Substitutions in a nanobody against a RelE/ParE family toxin

The surface this nanobody covers is formed by a helix, the loop that follows it and a nearby strand, and it mixes charged, polar and hydrophobic side chains. It belongs to a type II toxin-antitoxin system RelE/ParE family toxin from Geobacteraceae. All structures here are predicted, and every binding outcome is inferred from them rather than measured.

Target sequence: MSKEIVFLGDSREKLRDFPDETKICMGHALRTAQEGGKAFNAKPIKGIGGGATVIEICDNHDGNTYRVMYTVKIGSKLYVLHAFQKKSKKGIETPKPEIEIVKIRLKKAKELALEEQI

Starting nanobody: DVQLVESGGGLVHPGGSLRLSCAASGRTFSIYMMGWFRQAPGKDREFVAAIHWRVGRTYYADSVQGRFTISRDNDKNSVYLQMNSLKPEDTAVYYCAAELDPRAYSPGEPLIYWGRGTQVTVSS

In silico complex, binder last:
């Protein structure tokens, strides 16, 4: 029932550096995802995943936006692909460099899921 | 179990305001987030707003940002949605929802509880 959580790259370290209140909100959202649900402050990201769903958790704290990207549709585990602070003045869009990191780590998550089958 | 009772729906002219209320009862200590979703005829239910119960952090759909305000009263186990500058596109059944902390769940209990909904109609 509860999926194992796997942090890719520096995502764990980045998440640990978030403000305490943001970590509480992100922690609840990730725990909900481990149980097969989706937190109210999480939404799918279109155009990423190539058949796998990438989900973004968002939280705002003191004028900064914090994002955590994860997927649960690859193998038996929840993969946290990226965690970052958005400092852009533009709307709600995730910056292209952050999207590229997510794509790279999604490929790594798929590789890990294939190795699990072996 | 958690029970959610919405109130405050009704008919309002475009540009008007309405305030929705939702009272939670039962095993409310396990709620970590409450929010509002809405469903217009022929459309999927969509997220509107949510508030983290402990921290008080608020979250809004883009379509309502700046017009709607979610708030809470932890002593009354209640959440409120103040809806300003209402548009015909806001016409829907509005559902209160509560998301439970998985660490406090009981076997067989759903992670999300839903109210019965309250109708909001914005008539031009």
């Amino acid at each position: 029932m509860s999926k194992e959580i796997v942090f890719l790259g520096d995502s764990r370290e980045k998440l640990r550096d978030f403000p305490d209140e943001t970590k509480i909100c992100m922690g609840h959202a990730l725990r909900t995802a481990q149980e097969g649900g989706k937190a109210f402050n999480a939404k799918p990201i279109k155009g990423i995943g190539g058949g796998a769903t990438v989900i973004e958790i968002c939280d705002n704290h003191d004028g900064n936006t914090y994002r955590v990207m994860y997927t649960v549709k690859i193998g038996s585990k929840l993969y946290v692909l990226h965690a970052f602070q958005k400092k852009s003045k533009k709307g709600i869009e995730t910056p292209k460099p952050e999207i590229e990191i997510v794509k790279i780590r999604l490929k790594k998550a798929k590789e890990l899921a294939l190795e699990e089958q072996i | 179990d958690v029970q959610l009772v919405e109130s405050g729906g009704g008919l309002v002219h475009p540009g008007g305001s309405l305030r929705l209320s939702c009272a939670a009862s039962g095993r409310t200590f396990s709620i970590y987030m409450m929010g509002w979703f809405r469903q217009a005829p022929g459309k999927d239910r969509e997220f509107v707003a949510a508030i983290h119960w402990r921290v008080g952090r608020t979250y809004y759909a883009d379509s309502v940002q700046g017009r709607f305000t979610i708030s809470r009263d932890n002593d009354k186990n209640s959440v409120y949605l103040q809806m300003n500058s209402l548009k015909p596109e806001d016409t829907a059944v509005y559902y209160c929802a509560a998301e439970l902390d998985p660490r406090a769940y009981s076997p067989g209990e759903p992670l999300i509880y839903w109210g019965r909904g309250t109708q909001v109609t914005v008539s031009s």

Numbering runs sequentially along each chain, not by an antibody scheme, and residues are the nanobody's unless labelled as the target's. All three CDR loops touch the target helix, from its Glu21 to its Glu35, and CDR2 also reaches the strand around target Asp59. Framework and CDR side chains surround target Phe40 in the loop. Each mutant is compared with the parent sequence, meaning the best design so far.

1. M33W+Y59K changes Met33, which rests on target Phe40, and Tyr59, which touches target Asn41 and hydrogen-bonds to target Asp59. As a result, predicted affinity decreases sharply, and the pair is dropped. No reliable binding pose emerges. Tryptophan may crowd the target's phenyl ring, but either substitution could be responsible.

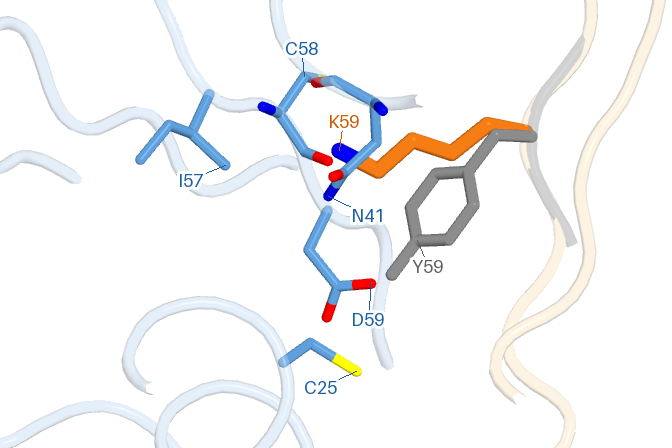
Y59K laid onto the parent pose, with the old side chain gray, the new one orange, and target residues including Asn41 and Asp59 blue. Each close-up shows one of several predicted models, with close polar atoms joined by dashes; the text goes by what most predictions agree on, which may be fewer bonds.

2. Y32T+L111R replaces Tyr32, which lies against target His28 and hydrogen-bonds to target Thr32, and Leu111, which touches target Glu35. The predicted effect on binding: a probable wash, so the parent sequence stays. Threonine only grazes target His28, while arginine meets target Gly37. Glu99 trades its bond to the target Phe40 backbone for one to target Thr32, so gains and losses may cancel.

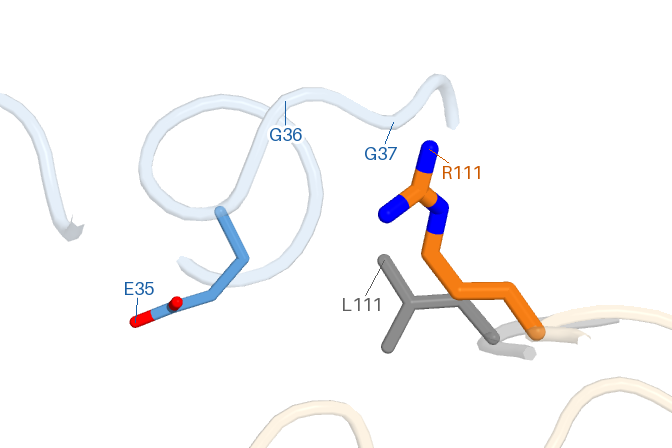
L111R beside target Glu35, Gly36 and Gly37.

3. E99I+P102T alters two CDR3 residues. Glu99 touches target Ala39 and Phe40 and hydrogen-bonds to the latter's backbone, while Pro102 sits against target Arg31 and Glu35. Under these substitutions, computed affinity goes down steeply, and neither is kept. The complex cannot be modelled with confidence. Isoleucine cannot make the side-chain hydrogen bond, and losing proline may also loosen the loop.

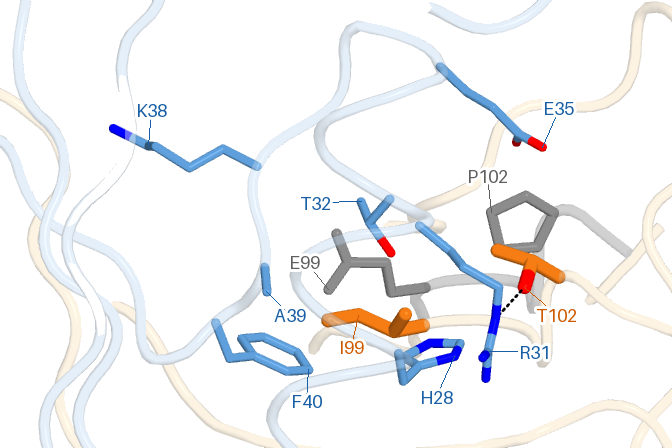
E99I+P102T with target Arg31, Glu35, Ala39 and Phe40.

4. A98Y+P102K enlarges Ala98, which just reaches target Phe40, and replaces the proline next to target Arg31 and Glu35. As a result, expected affinity decreases greatly, and the mutant is set aside. Without a dependable pose, the cause is conjecture: tyrosine may not fit at the base of CDR3, or lysine may disturb the loop's shape.

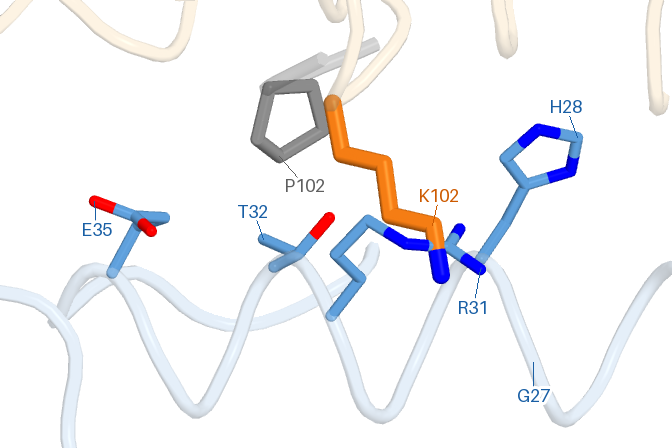
P102K laid onto the parent pose near target Arg31, Thr32 and Glu35.

5. Y32I+D101G removes two hydrogen bonds to the helix, from Tyr32 to target Thr32 and from Asp101 to target His28. The modelled effect on binding: probable impairment, leaving the parent sequence in place. Isoleucine still touches target His28, but glycine makes no lasting contact, and Arg103 stops resting on target Arg31. Since mutant 2 tolerates losing Tyr32, suspicion falls on D101G, though it is not tested alone.

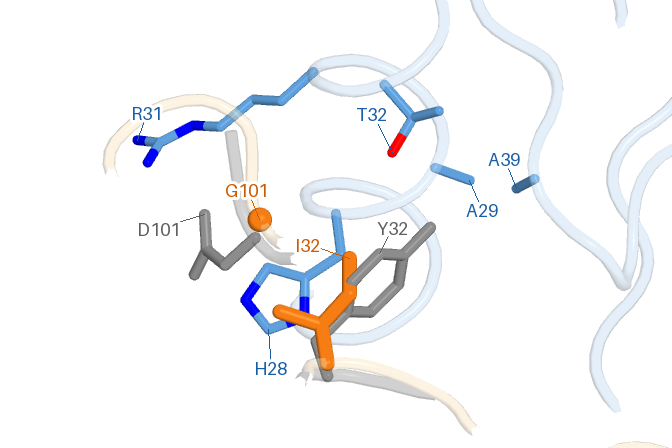
Y32I+D101G with target His28, Arg31 and Thr32.

6. Y105R+I112E puts charges at Tyr105, which has no stable target contact, and Ile112, which lies against target Phe40. Under this pair, predicted affinity goes up, and the mutant becomes the parent sequence. Arg105 forms a salt bridge with target Glu35, while Glu112 only brushes target Lys38 and Phe40. The new bridge plausibly outweighs the reduced hydrophobic packing.

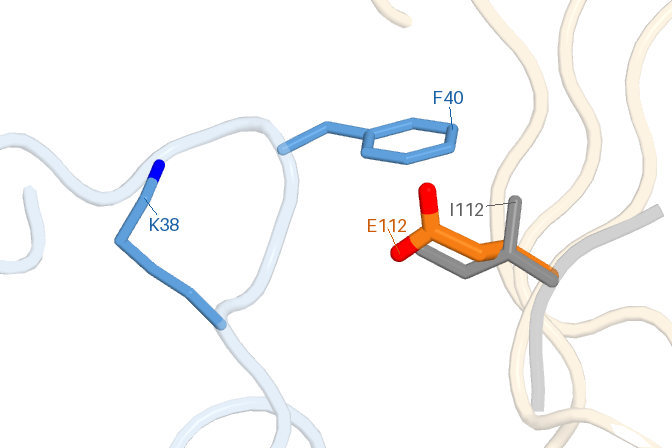
I112E beside target Lys38 and Phe40.

7. M33Y+L111Y places tyrosines at Met33, against target Phe40, and Leu111, against target Glu35. As a result, modelled affinity decreases sharply, and both are discarded. No trustworthy pose is found. This resembles mutant 1 and suggests that position 33 lacks room for an aromatic ring, although each mutant carries a second substitution.

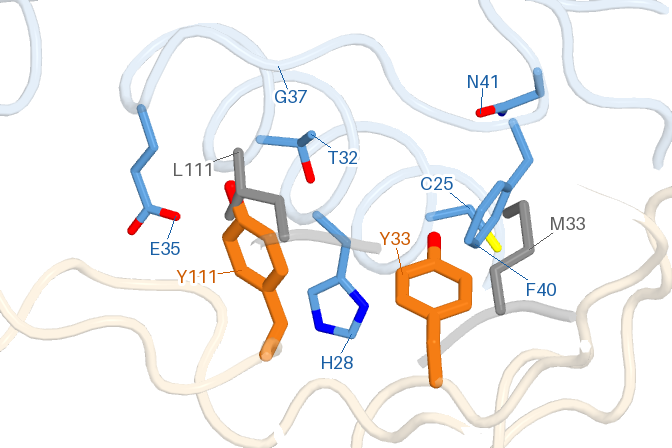
M33Y+L111Y with target Glu35, Gly37 and Phe40.

8. W53R+R103D changes Trp53, which makes no consistent contact, and Arg103, which presses against the like-charged target Arg31. The predicted effect on binding: probable improvement, and both substitutions carry forward. Asp103 forms a salt bridge with target Arg31, whereas Arg53 finds no steady partner. Turning repulsion into attraction is the likeliest explanation, though an indirect contribution from Arg53 remains possible.

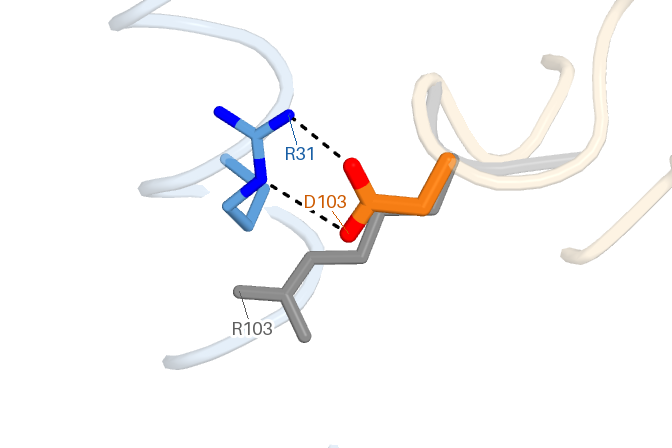
R103D beside target Arg31.

9. H52G+R57G strips two CDR2 side chains. His52 touches target Cys25 and hydrogen-bonds to target His28. Arg57 forms salt bridges with target Glu21 and Asp59, plus hydrogen bonds to target His61 and the target Asn60 backbone. Under these substitutions, expected affinity goes down steeply, and the parent sequence stands. Gly52 loses contact, Gly57 scarcely reaches target Asp59, and Val55 leaves target Cys25. Dismantling this polar network probably accounts for the drop.

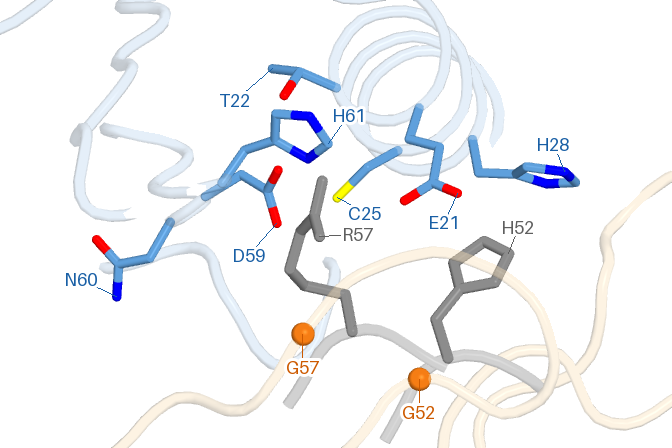
H52G+R57G with target Glu21, Cys25, His28, Asp59, Asn60 and His61.

10. Y59K+L100I revisits Tyr59, the partner of target Asn41 and Asp59, alongside Leu100, which has no regular contact. As a result, computed affinity decreases, and the pair is dropped. Lys59 skims target Asn41 and Cys58, and Ile100 remains uninvolved. Despite its positive charge, lysine forms no salt bridge with target Asp59, suggesting that tyrosine's ring and hydroxyl fit this spot better.

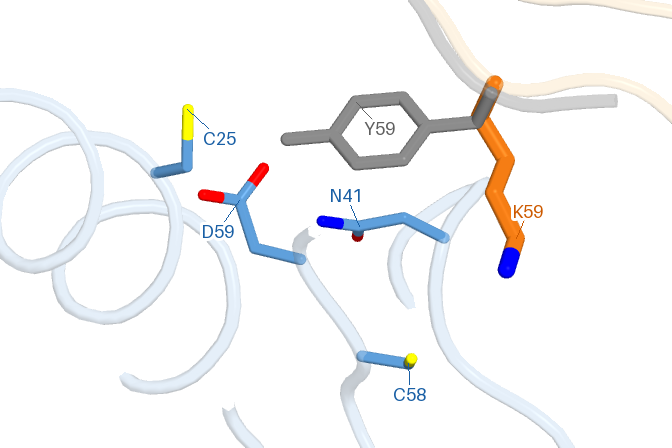
Y59K with target Asn41, Cys58 and Asp59.

11. E99H+P102L replaces Glu99, bonded to the target Phe40 backbone, and Pro102, against target Arg31 and Glu35. The expected effect on binding: probable impairment, so neither is retained. Both new residues keep their predecessors' packing partners, and Leu111 gains contact with target Thr32, but the backbone hydrogen bond disappears. That loss, or a more flexible loop, could explain the result.

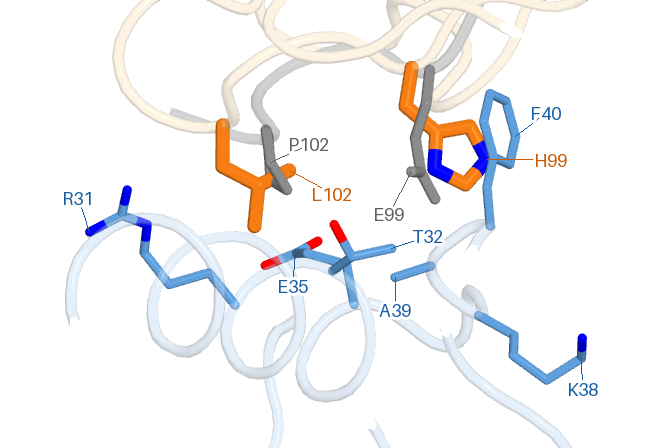
E99H+P102L with target Arg31, Glu35, Ala39 and Phe40.

12. G35A+E99I adds a methyl group to Gly35, which lightly touches target Phe40, and again replaces the glutamate bonded to that residue's backbone. Under this pair, predicted affinity goes down greatly, and the mutant is discarded. As in mutant 3, which shares E99I, no reliable pose results. Isoleucine may sit poorly against the polar backbone, and alanine may add crowding.

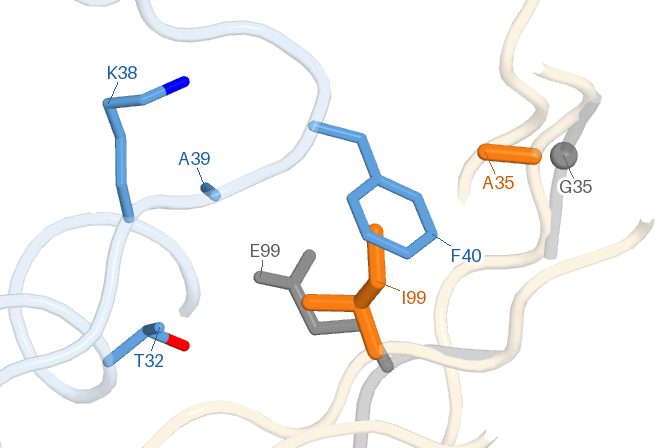
G35A+E99I laid onto the parent pose near target Lys38, Ala39 and Phe40.

13. R57N+R105Y shortens Arg57, which bridges target Glu21 and Asp59, and reverts Arg105, which pairs with target Glu35. As a result, modelled affinity decreases, and both arginines stay. Asn57 touches target Cys25 and hydrogen-bonds to target Asp59, while Tyr105 merely grazes target Glu35. These neutral contacts apparently cannot replace the salt bridges.

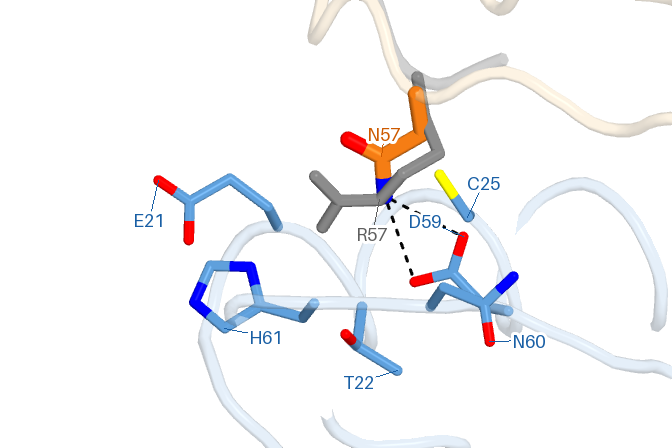
R57N with target Glu21, Cys25, Asp59 and His61.

14. E99Q+A104R converts Glu99, which contacts target Ala39 and Phe40, to its amide and changes Ala104, which has no lasting contact. The computed effect on binding: probable improvement, making this the parent sequence. Gln99 preserves the packing and hydrogen-bonds to the backbones of both target Lys38 and Phe40. An amide can donate as well as accept hydrogen bonds, which may explain the gain. Arg104 makes no stable contact, but its contribution cannot be separated.

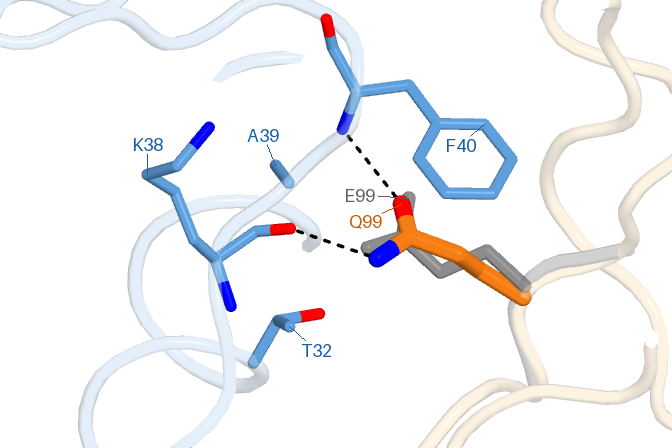
E99Q with target Thr32, Lys38, Ala39 and Phe40.

15. A50N+R57S changes Ala50, against target Phe40, and Arg57, which links target Glu21 to the strand. Under these substitutions, predicted affinity goes down, and neither is kept. Ser57 hydrogen-bonds to target Asp59, and the CDR2 backbone gains bonds to target Glu21 and Asn60. However, the arginine's salt bridges vanish, Tyr59 loses its hydrogen bond, and target Phe40 loses Met33 while hardly meeting Asn50. The new bonds seem insufficient compensation.

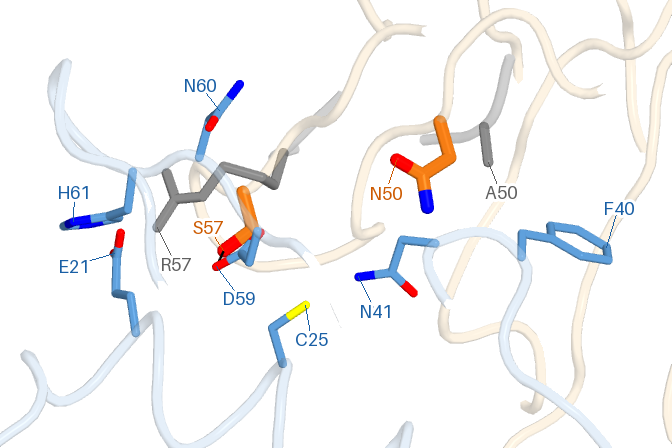
A50N+R57S with target Glu21, Phe40, Asp59 and Asn60.

16. Y59P+R105E replaces Tyr59, bonded to target Asp59, and reverses the charge of Arg105, paired with target Glu35. As a result, expected affinity decreases sharply, and the parent sequence stands. Pro59 only brushes target Asn41, and Glu105 has no steady contact. Proline may distort the nanobody's strand, while glutamate is probably repelled by target Glu35.

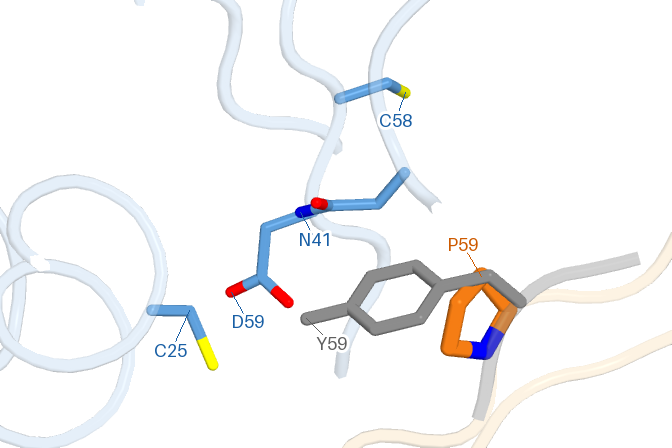
Y59P with target Asn41, Cys58 and Asp59.

17. R54Q+L111Q places glutamines at Arg54, which has no consistent contact, and Leu111, which rests on target Glu35. The predicted effect on binding: a probable wash, and the pair is not adopted. Gln54 skims target Ile24 and His28, while Gln111 hydrogen-bonds to the backbones of target Glu35 and Gly37. These bonds may only repay the cost of displacing water and losing leucine's packing.

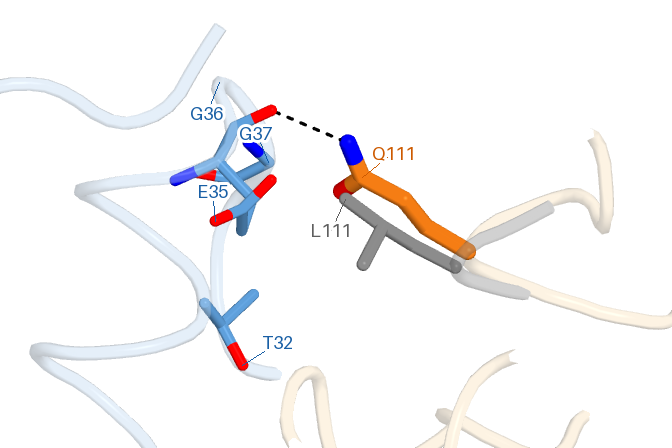
L111Q with target Glu35, Gly36 and Gly37.

The best design overall is mutant 14, which carries W53R+E99Q+R103D+A104R+Y105R+I112E. It is predicted to bind far better than the starting nanobody, and its interface is modelled with confidence.

Final sequence: DVQLVESGGGLVHPGGSLRLSCAASGRTFSIYMMGWFRQAPGKDREFVAAIHRRVGRTYYADSVQGRFTISRDNDKNSVYLQMNSLKPEDTAVYYCAAQLDPDRRSPGEPLEYWGRGTQVTVSS

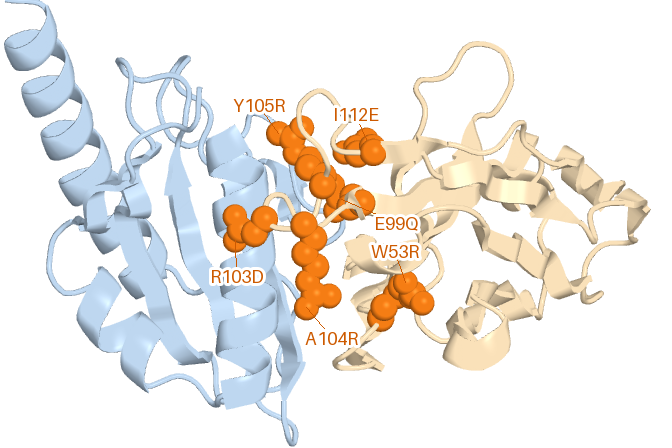
The final complex, with the target pale blue, the nanobody pale orange and the side chains that differ from the start as orange spheres.

The predictions favor a hydrophobic pocket for target Phe40, built from Met33, Phe37, Phe47, Ala50 and Ala97, with glutamine at 99 bonding to the adjacent target backbone. They also favor matched charges: Arg57 for target Glu21 and Asp59, Asp103 for target Arg31, and Arg105 for target Glu35. Tyr59 supplies a ring and hydroxyl near target Asp59, His52 and Asp101 hydrogen-bond to target His28, and Pro102 fits against the helix. Position 111 appears more permissive, accepting arginine or glutamine with little net change.

Because the substitutions come in pairs, lessons about single positions remain inferences. With that caution, the predictions favor avoiding aromatic rings at 33, isoleucine or histidine at 99, short neutral side chains at 57, replacements for Tyr59 or Pro102, and like charges facing target Arg31 or Glu35.